The binder covers a patch of the protein ApaG made of beta strands and an adjoining loop, where aromatic and aliphatic side chains lie among polar and charged ones. All structures and binding outcomes here come from computed models of the interface, and none has been checked by experiment.

ApaG sequence: MDEQWQELKGLSVQVSEVLYVPTLEAPEEKPHPFVYFVDIINDSDEQVTLHGRKWVVREHNGETTVLEGDGIVGQRPVLPPKDRYSYNSYHVLAGSGTACGAFYGVTDSGRRVFVAIPEFGMAVPDWV

Starting minibinder, 64 residues: NKKMLEYMLRTLLENTKKGSDNYKYIKSLQDKLEREGKLTRLEEAIVNIKYNRYLQRREGFKVY

The predicted pose of the binder on its target:
């Protein structure tokens, strides 16, 4: 019946580290890999199962890439009340840029919820 | 977590061309894990990324 995604009070995201990792394999057209670490924090009274993500990567050259799909690094984490889920992944960029996005899930009561990923920077170091 | 890293590294080595730069790097992480009992947080992240890429390639998805 209700198809709208809604925020869940107490569900939040922190991006704890973003690292330039030039030794990680990357395509020729986007040679700059950034590894990031994410904490998804459920400080609510409800259990949440996360099943999807959307990433918006904006490069300083004006290019925007949208990455979306099912699962979070191949998982569907279940976050009990007062618990968290932590993971790492990467983006490859042609130059410097930013990322933002959202995770999507459902509570035990069947409510469709989302949580925003706070914007973070990915800067190619000056020595590159 | 160590047993999972050992499994992922072994699987990656079995499915990476011997002698490639990628193989040599993955082997160095396996050797470090055996020698020191742990990897750094970044090294663990790199293993996870490579393993997820392997799983996606096995499923037929294009990955870099």
């Amino acid at each position: 019946m209700d198809e709208q995604w809604q925020e869940l009070k107490g569900l939040s995201v922190q991006v704890s580290e973003v690292l330039y990792v030039p030794t990680l394999e990357a395509p020729e057209e986007k040679p700059h890999p950034f590894v990031y670490f994410v904490d998804i924090i459920n400080d609510s009274d409800e259990q949440v199962t996360l099943h999807g993500r959307k990433w918006v990567v904006r490069e300083h050259n004006g290019e925007t890439t949208v990455l979306e799909g099912d699962g979070i690094v191949g998982q569907r984490p279940v976050l009990p009340p007062k618990d968290r889920y932590s993971y790492n992944s990467y983006h490859v960029l042609a130059g410097s840029g930013t990322a933002c996005g959202a995770f999507y899930g459902v509570t035990d009561s069947g409510r469709r919820v989302f949580v925003a990923i706070p914007e973070f920077g990915m800067a190619v170091p000056d020595w590159v | 977590n160590k047993k999972m890293l050992e499994y992922m590294l072994r699987t990656l080595l079995e499915n990476t061309k011997k002698g490639s730069d990628n193989y040599k790097y993955i082997k160095s992480l396996q050797d470090k894990l055996e020698r020191e009992g742990k990897l750094t947080r970044l090294e663990e992240a790199i293993v996870n990324i490579k393993y997820n890429r392997y799983l996606q390639r096995r499923e037929g998805f294009k990955v870099y």

At the outset, the binder's third helix lays R41, L42, A45, I46, I49 and R53 against the target, and Y64 joins in from the C-terminal loop. Each candidate makes replacements in the best design so far, the incumbent, and is compared with it.

## Candidate 1: helix and tail

What do R53M, Q56E and Y64Q do together?

Prediction: The candidate ranks higher and becomes the incumbent. Binder M53 gives up arginine's hydrogen bonds but rests against target E25 and Y90. Binder E56 and Q64 now hydrogen-bond to target Y90, and the Q64 backbone bonds to target R53. These polar contacts may outweigh the losses, though no single replacement can take the credit.

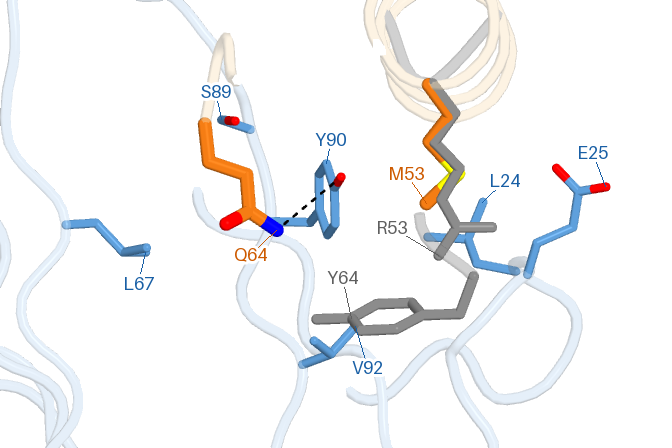
Y64Q and R53M near target E25, L67 and Y90, with the old binder laid onto the new pose; old side chains are gray, new ones orange and target residues blue. These views use one predicted model apiece and draw its polar contacts as dashes; some don't hold up in repeat predictions, and the text doesn't count them.

## Candidate 2: alanines and a leucine

How does the binder fare with N22A, R41A and A45L?

Prediction: It ranks far lower, with no reliable bound structure. In the incumbent, N22 only grazes the target, but R41 forms a salt bridge with target E17 and a hydrogen bond to S16, neither possible for an alanine side chain. Leucine may also crowd the spot where A45 meets target F37 and N88.

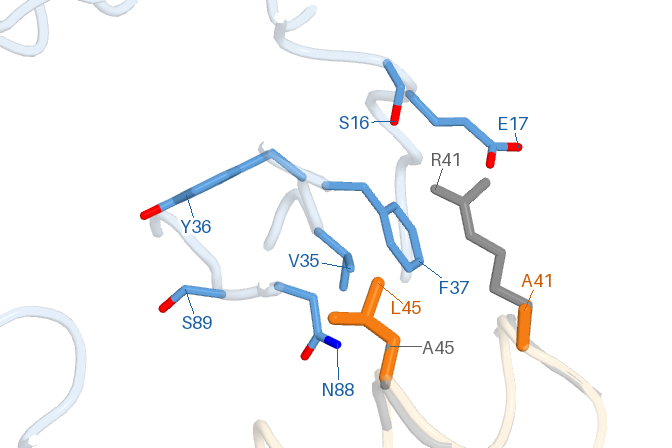
A45L and R41A, laid onto the earlier pose, near target E17, F37 and N88.

## Candidate 3: tryptophan in the tail

What does K62W do on its own?

Prediction: It is expected to hurt. Lysine brushes target R53 and L67, while tryptophan brushes only R53, and the binder's Q64 backbone loses its hydrogen bond to that arginine. In this setting, the ring seems to disturb the tail without finding a surface to cover.

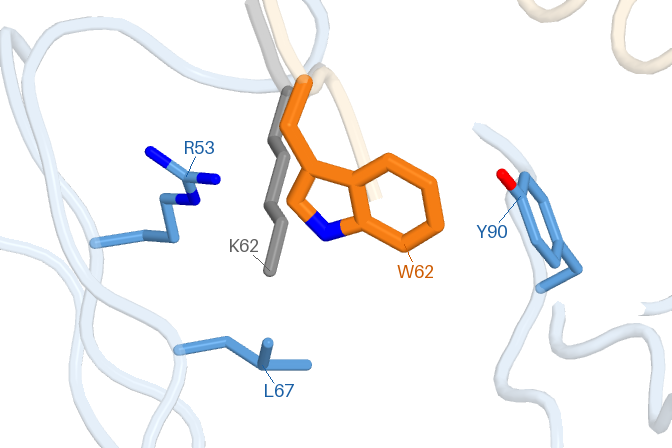
K62W beside target R53, L67 and Y90.

## Candidate 4: hydrophobic side chains

Where do R41W, E56L and V63L leave the design?

Prediction: They are expected to reduce affinity sharply, and the binder cannot be placed with confidence. Tryptophan cannot reproduce R41's salt bridge to target E17, nor leucine E56's hydrogen bond to target Y90. Either loss could matter, as could enlarging V63, which lies against target V73.

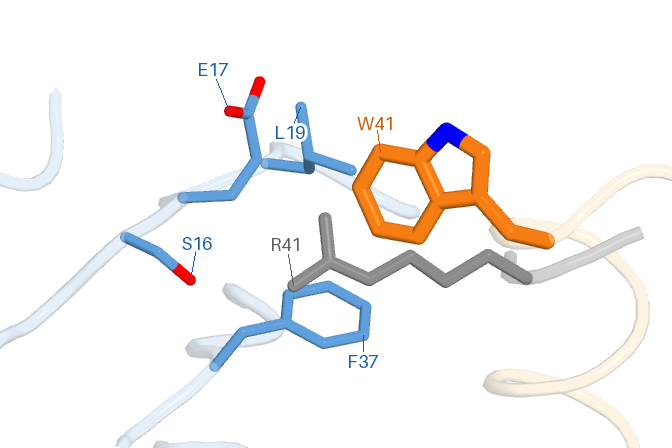
R41W beside target S16, E17, L19 and F37.

## Candidate 5: rings and a charge reversal

What follows from R41F, L42Y and E56K?

Prediction: This candidate ranks far worse and yields no trustworthy pose. It removes the charge facing target E17, puts a ring where L42 skims target L19, and reverses the charge of a hydrogen-bond partner of target Y90. Losing R41 is a recurring suspect, but other replacements accompany it each time.

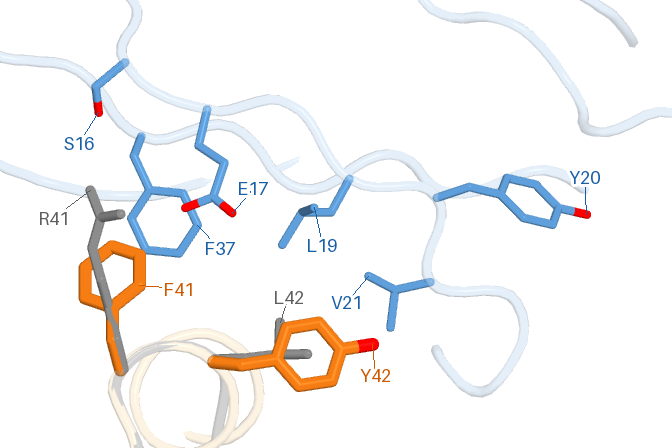
R41F and L42Y, laid onto the earlier pose, near target E17, L19 and F37.

## Candidate 6: along the third helix

How do N52F, M53L and E56D compare with the incumbent?

Prediction: They are predicted to diminish binding greatly, leaving the bound arrangement uncertain. Binder N52 has only a glancing contact with target V73, whereas M53 and E56 both engage target Y90. Branched leucine and shorter aspartate keep the general chemistry but may lack the reach.

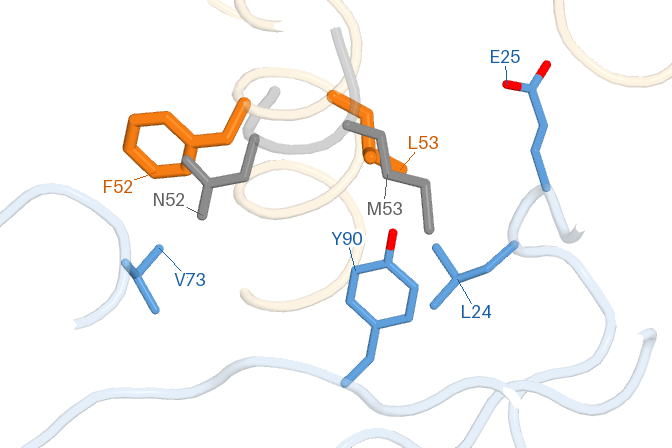
M53L and N52F near target L24, E25, V73 and Y90.

## Candidate 7: moving positive charges

What is the effect of M53K, R57Y and K62R?

Prediction: The design ranks much lower. Binder K53 only skims target Y90, where methionine sits closely, Y57 loses arginine's salt bridge to target E25, and R62 finds no stable partner. The bond from binder E56 to target Y90 disappears too, suggesting that this whole region loosens.

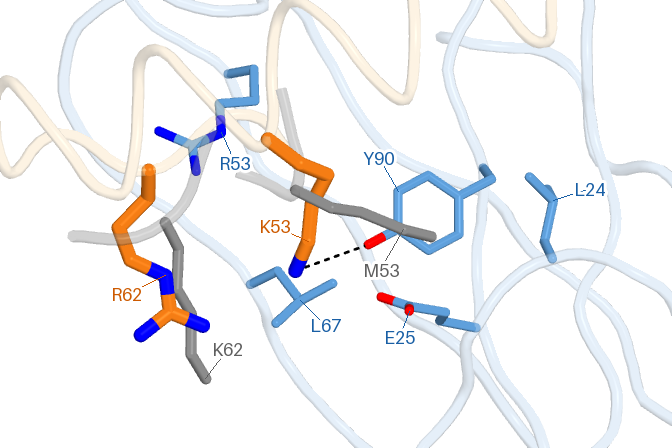
M53K and K62R near target E25, R53, L67 and Y90.

## Candidate 8: isoleucine to threonine

Does I46T make a difference?

Prediction: It is expected to hurt badly. Both side chains make only light contact with target V21 and L24, yet farther along the helix, M53 leaves target E25 and E56 loses its bond to target Y90. A smaller, more polar residue may alter how the helix sits on this hydrophobic patch.

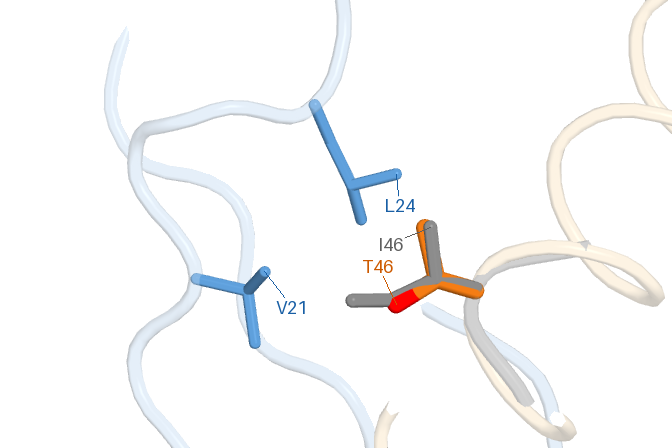
I46T beside target V21 and L24.

## Candidate 9: the second helix

What happens with Y25E in the binder?

Prediction: It is expected to enhance affinity, and it is carried forward. The tyrosine has no lasting target contact, and the glutamate just reaches target T23. Meanwhile, binder K50, M53 and E56 lose contacts with target L24, E25 and Y90, respectively. The contacts do not explain this gain.

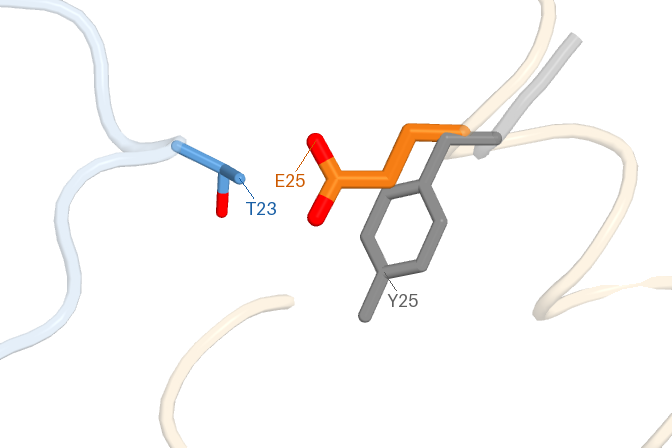
Binder Y25E beside target T23.

## Candidate 10: asparagine to lysine

How does the new incumbent respond to N52K alone?

Prediction: The result ranks far worse. Lysine lies against target V73 just as asparagine does, and binder E56 even recovers its hydrogen bond to target Y90. Nothing in these contacts accounts for the drop.

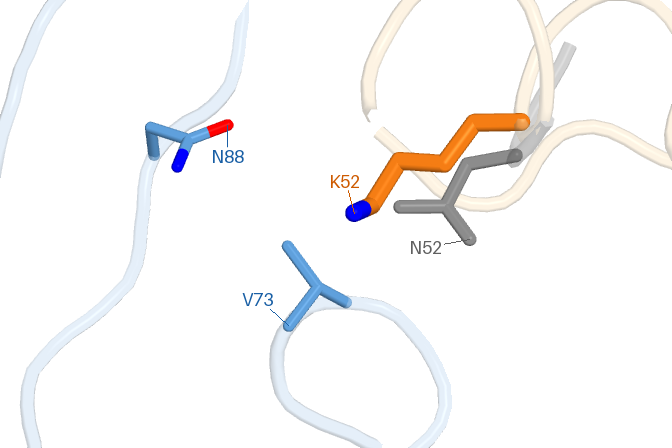
N52K beside target V73 and N88.

## Candidate 11: leucines and an acidic end

What comes of A45L, I49L and Q64E?

Prediction: Binding is predicted to diminish steeply, and no convincing complex emerges. In the incumbent, I49 nestles among target L24, V35, S89 and Y90, with A45 against target F37 and N88. Leucines could spoil that fit despite being hydrophobic, while Q64E adds a charge beside target L67 and Y90.

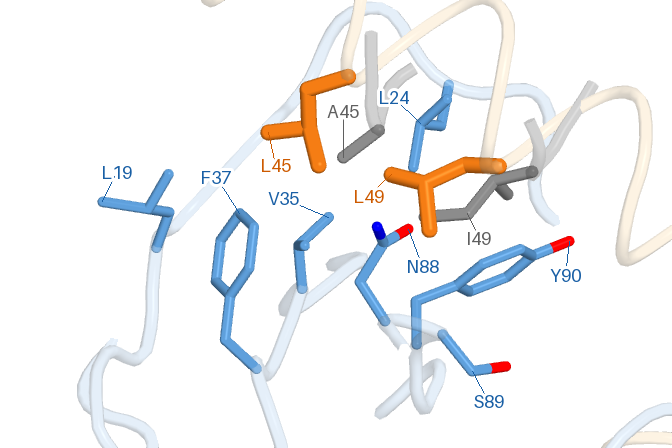
I49L and A45L near target L24, V35, F37 and Y90.

## Candidate 12: redistributing bulk

How do L42W, A45L and F61L play out?

Prediction: The candidate ranks far lower, and the binder shifts position. Its L61 reaches target R53, W55, L67 and E68, whereas F61 lies on target G74. But W42 loses touch with target L19, L45 keeps target F37 without N88, and binder R41 and I46 also shed contacts. The added bulk may be displacing this end of the helix.

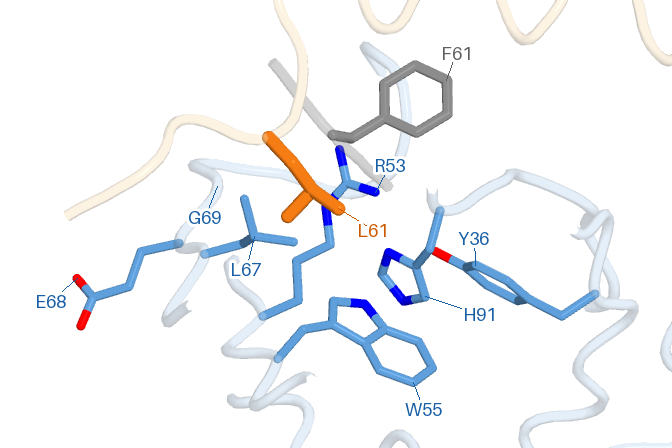
F61L near target R53, W55, L67 and E68, with the old binder laid onto the new pose.

## Candidate 13: a different combination

What if L42I joins N52K and K62W?

Prediction: The combination is predicted to boost binding greatly, and it becomes the incumbent. Binder I42 keeps leucine's contact with target L19. K52 moves from target V73 to Y90, and W62 settles against target P27 and Y90, where the old lysine only brushes R53 and V73. The second helix also gains packing against target T23 and E25.

Broader packing around Y90 may outweigh the polar contacts lost elsewhere, including binder R41's bond to target S16. N52K and K62W each hurt alone in earlier designs, so their value appears to depend on context, and L42I is never isolated.

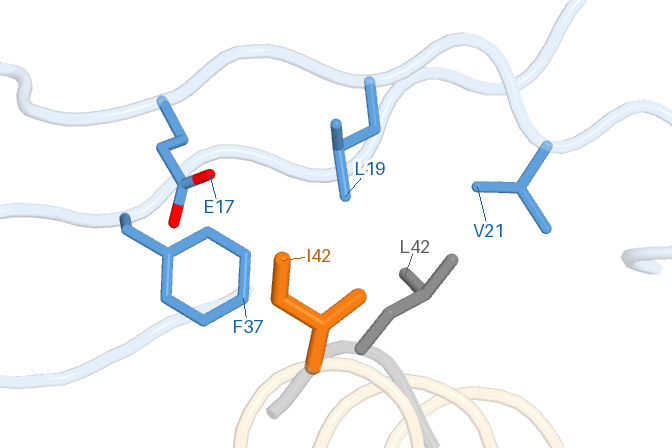
L42I beside target E17, L19, V21 and F37.

## Candidate 14: methionine facing the strands

What do A45M, R57K and V63I bring?

Prediction: They are expected to reduce affinity. Binder M45 extends alanine's contact with target F37 to V35, Y36 and N88, and K57 trades a backbone bond for a salt bridge at target E25. However, I63 lacks valine's backbone bond to target Y90, and R41 loses its salt bridge to target E17. The extra packing may come at the expense of those pairings.

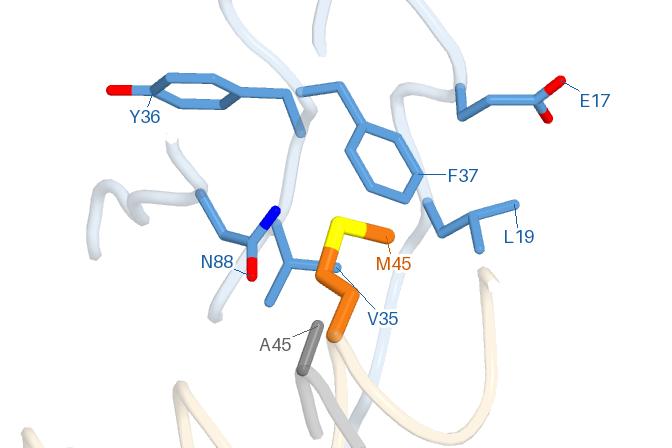
A45M near target V35, Y36, F37 and N88.

## Candidate 15: threonines and a smaller ring

Where does a binder with D21T, M53T and W62F rank?

Prediction: It ranks lower. Binder T21 sits more closely on target T23 than aspartate does, and F62 retains target P27 and Y90 while adding E25 and A26. But T53 lacks methionine's contacts with target L24 and A26, and binder N22 lets go of target E25. Reduced coverage of L24 is one possible cause.

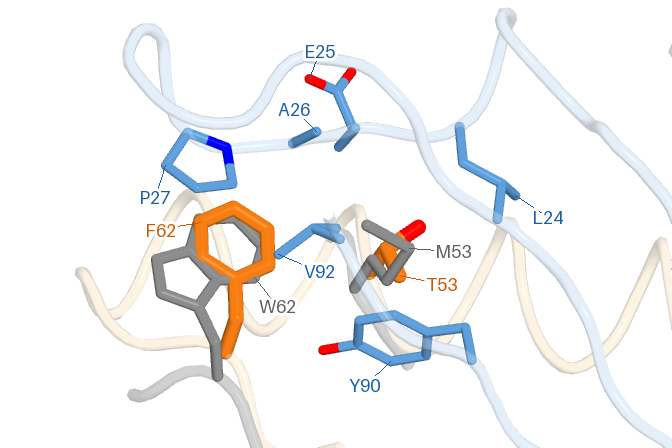
W62F and M53T near target L24, A26, P27 and Y90.

## Candidate 16: second helix and tail tip

What changes with N22Q, V63G and Q64M?

Prediction: These replacements are expected to hurt considerably. Binder M64 merely grazes the surface, losing glutamine's hydrogen bonds to target H91 and the V92 backbone. G63 keeps the backbone bond to target Y90 but not to R53, and Q22 bonds to the target's T23 backbone instead of its E25. A more flexible, less firmly anchored tail could explain the result.

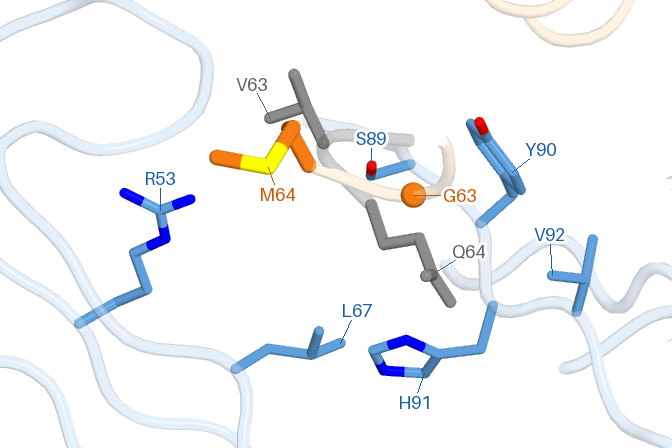
Q64M and V63G near target R53, Y90, H91 and V92.

## Candidate 17: the original arginine

What does M53R, a return to the starting residue, do here?

Prediction: The candidate ranks far worse, with no dependable pose. Methionine rests against target L24, A26 and Y90, a largely nonpolar setting that may accommodate a charge poorly. Arginine does fit in the starting design, so the penalty probably depends on the changed surroundings.

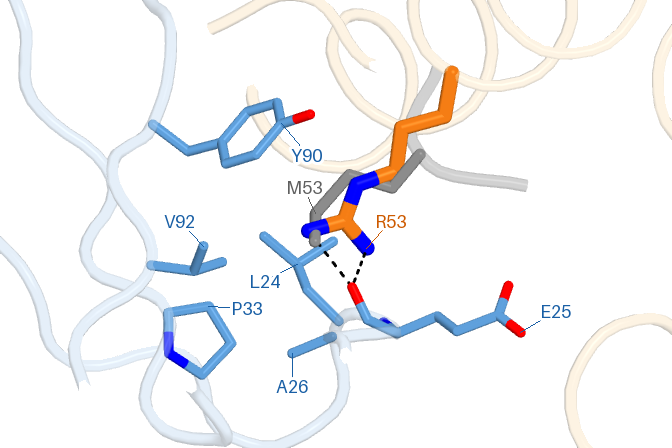
Binder M53R near target L24, E25, A26 and Y90.

## Candidate 18: across the interface

How do N22H, K52I and V63D fare?

Prediction: They are expected to reduce affinity substantially. Binder H22 loses asparagine's hydrogen bond to target E25, and I52 lies on target V73 instead of Y90. D63 loses valine's backbone bonds to target R53 and Y90, a reminder that changing a side chain may move the backbone too.

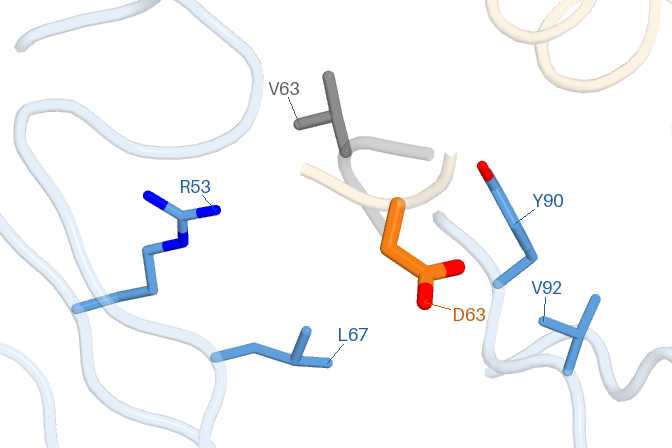
V63D near target R53, L67, Y90 and V92.

## The overall best design

Candidate 13 is the best design and ranks far higher than the start. It carries Y25E, L42I, N52K, R53M, Q56E, K62W and Y64Q, and its interface is predicted with confidence.

Final sequence: NKKMLEYMLRTLLENTKKGSDNYKEIKSLQDKLEREGKLTRIEEAIVNIKYKMYLERREGFWVQ

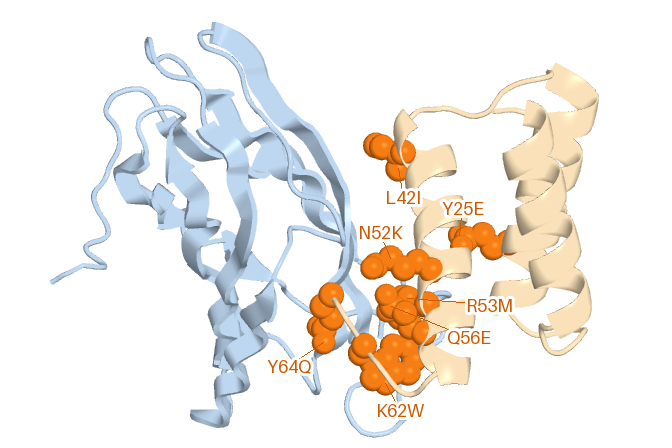
The final complex, with the target pale blue, the binder pale orange and side chains that differ from the start as orange spheres.

## What ApaG wants from a binder

The predictions favor a helix with a closely fitted hydrophobic face: binder I42 on target L19, small A45 on F37, I46 on V21, and I49 among L24, V35 and Y90. At one end, binder R41 supplies a positive charge for target E17. Polar binder residues N22, E25, K50 and R57 hydrogen-bond to the target loop at T23 and E25.

Target Y90 is the hub. The favored design surrounds it with the long side chains of K52 and M53, a hydrogen-bonding E56 and an aromatic W62. The tail is held by V63's backbone bonds to target R53 and Y90, and by Q64's neutral amide bonding to target H91 and V92.

The clearest things to avoid are threonine at binder position 46 and, in the final setting, arginine at 53, since each is tested alone. Removing R41, enlarging A45 or replacing V63 or Q64 also looks unfavorable, though only in combinations. At positions 52 and 62, the predictions favor lysine and tryptophan as a set with I42, so avoid assuming that either will help alone.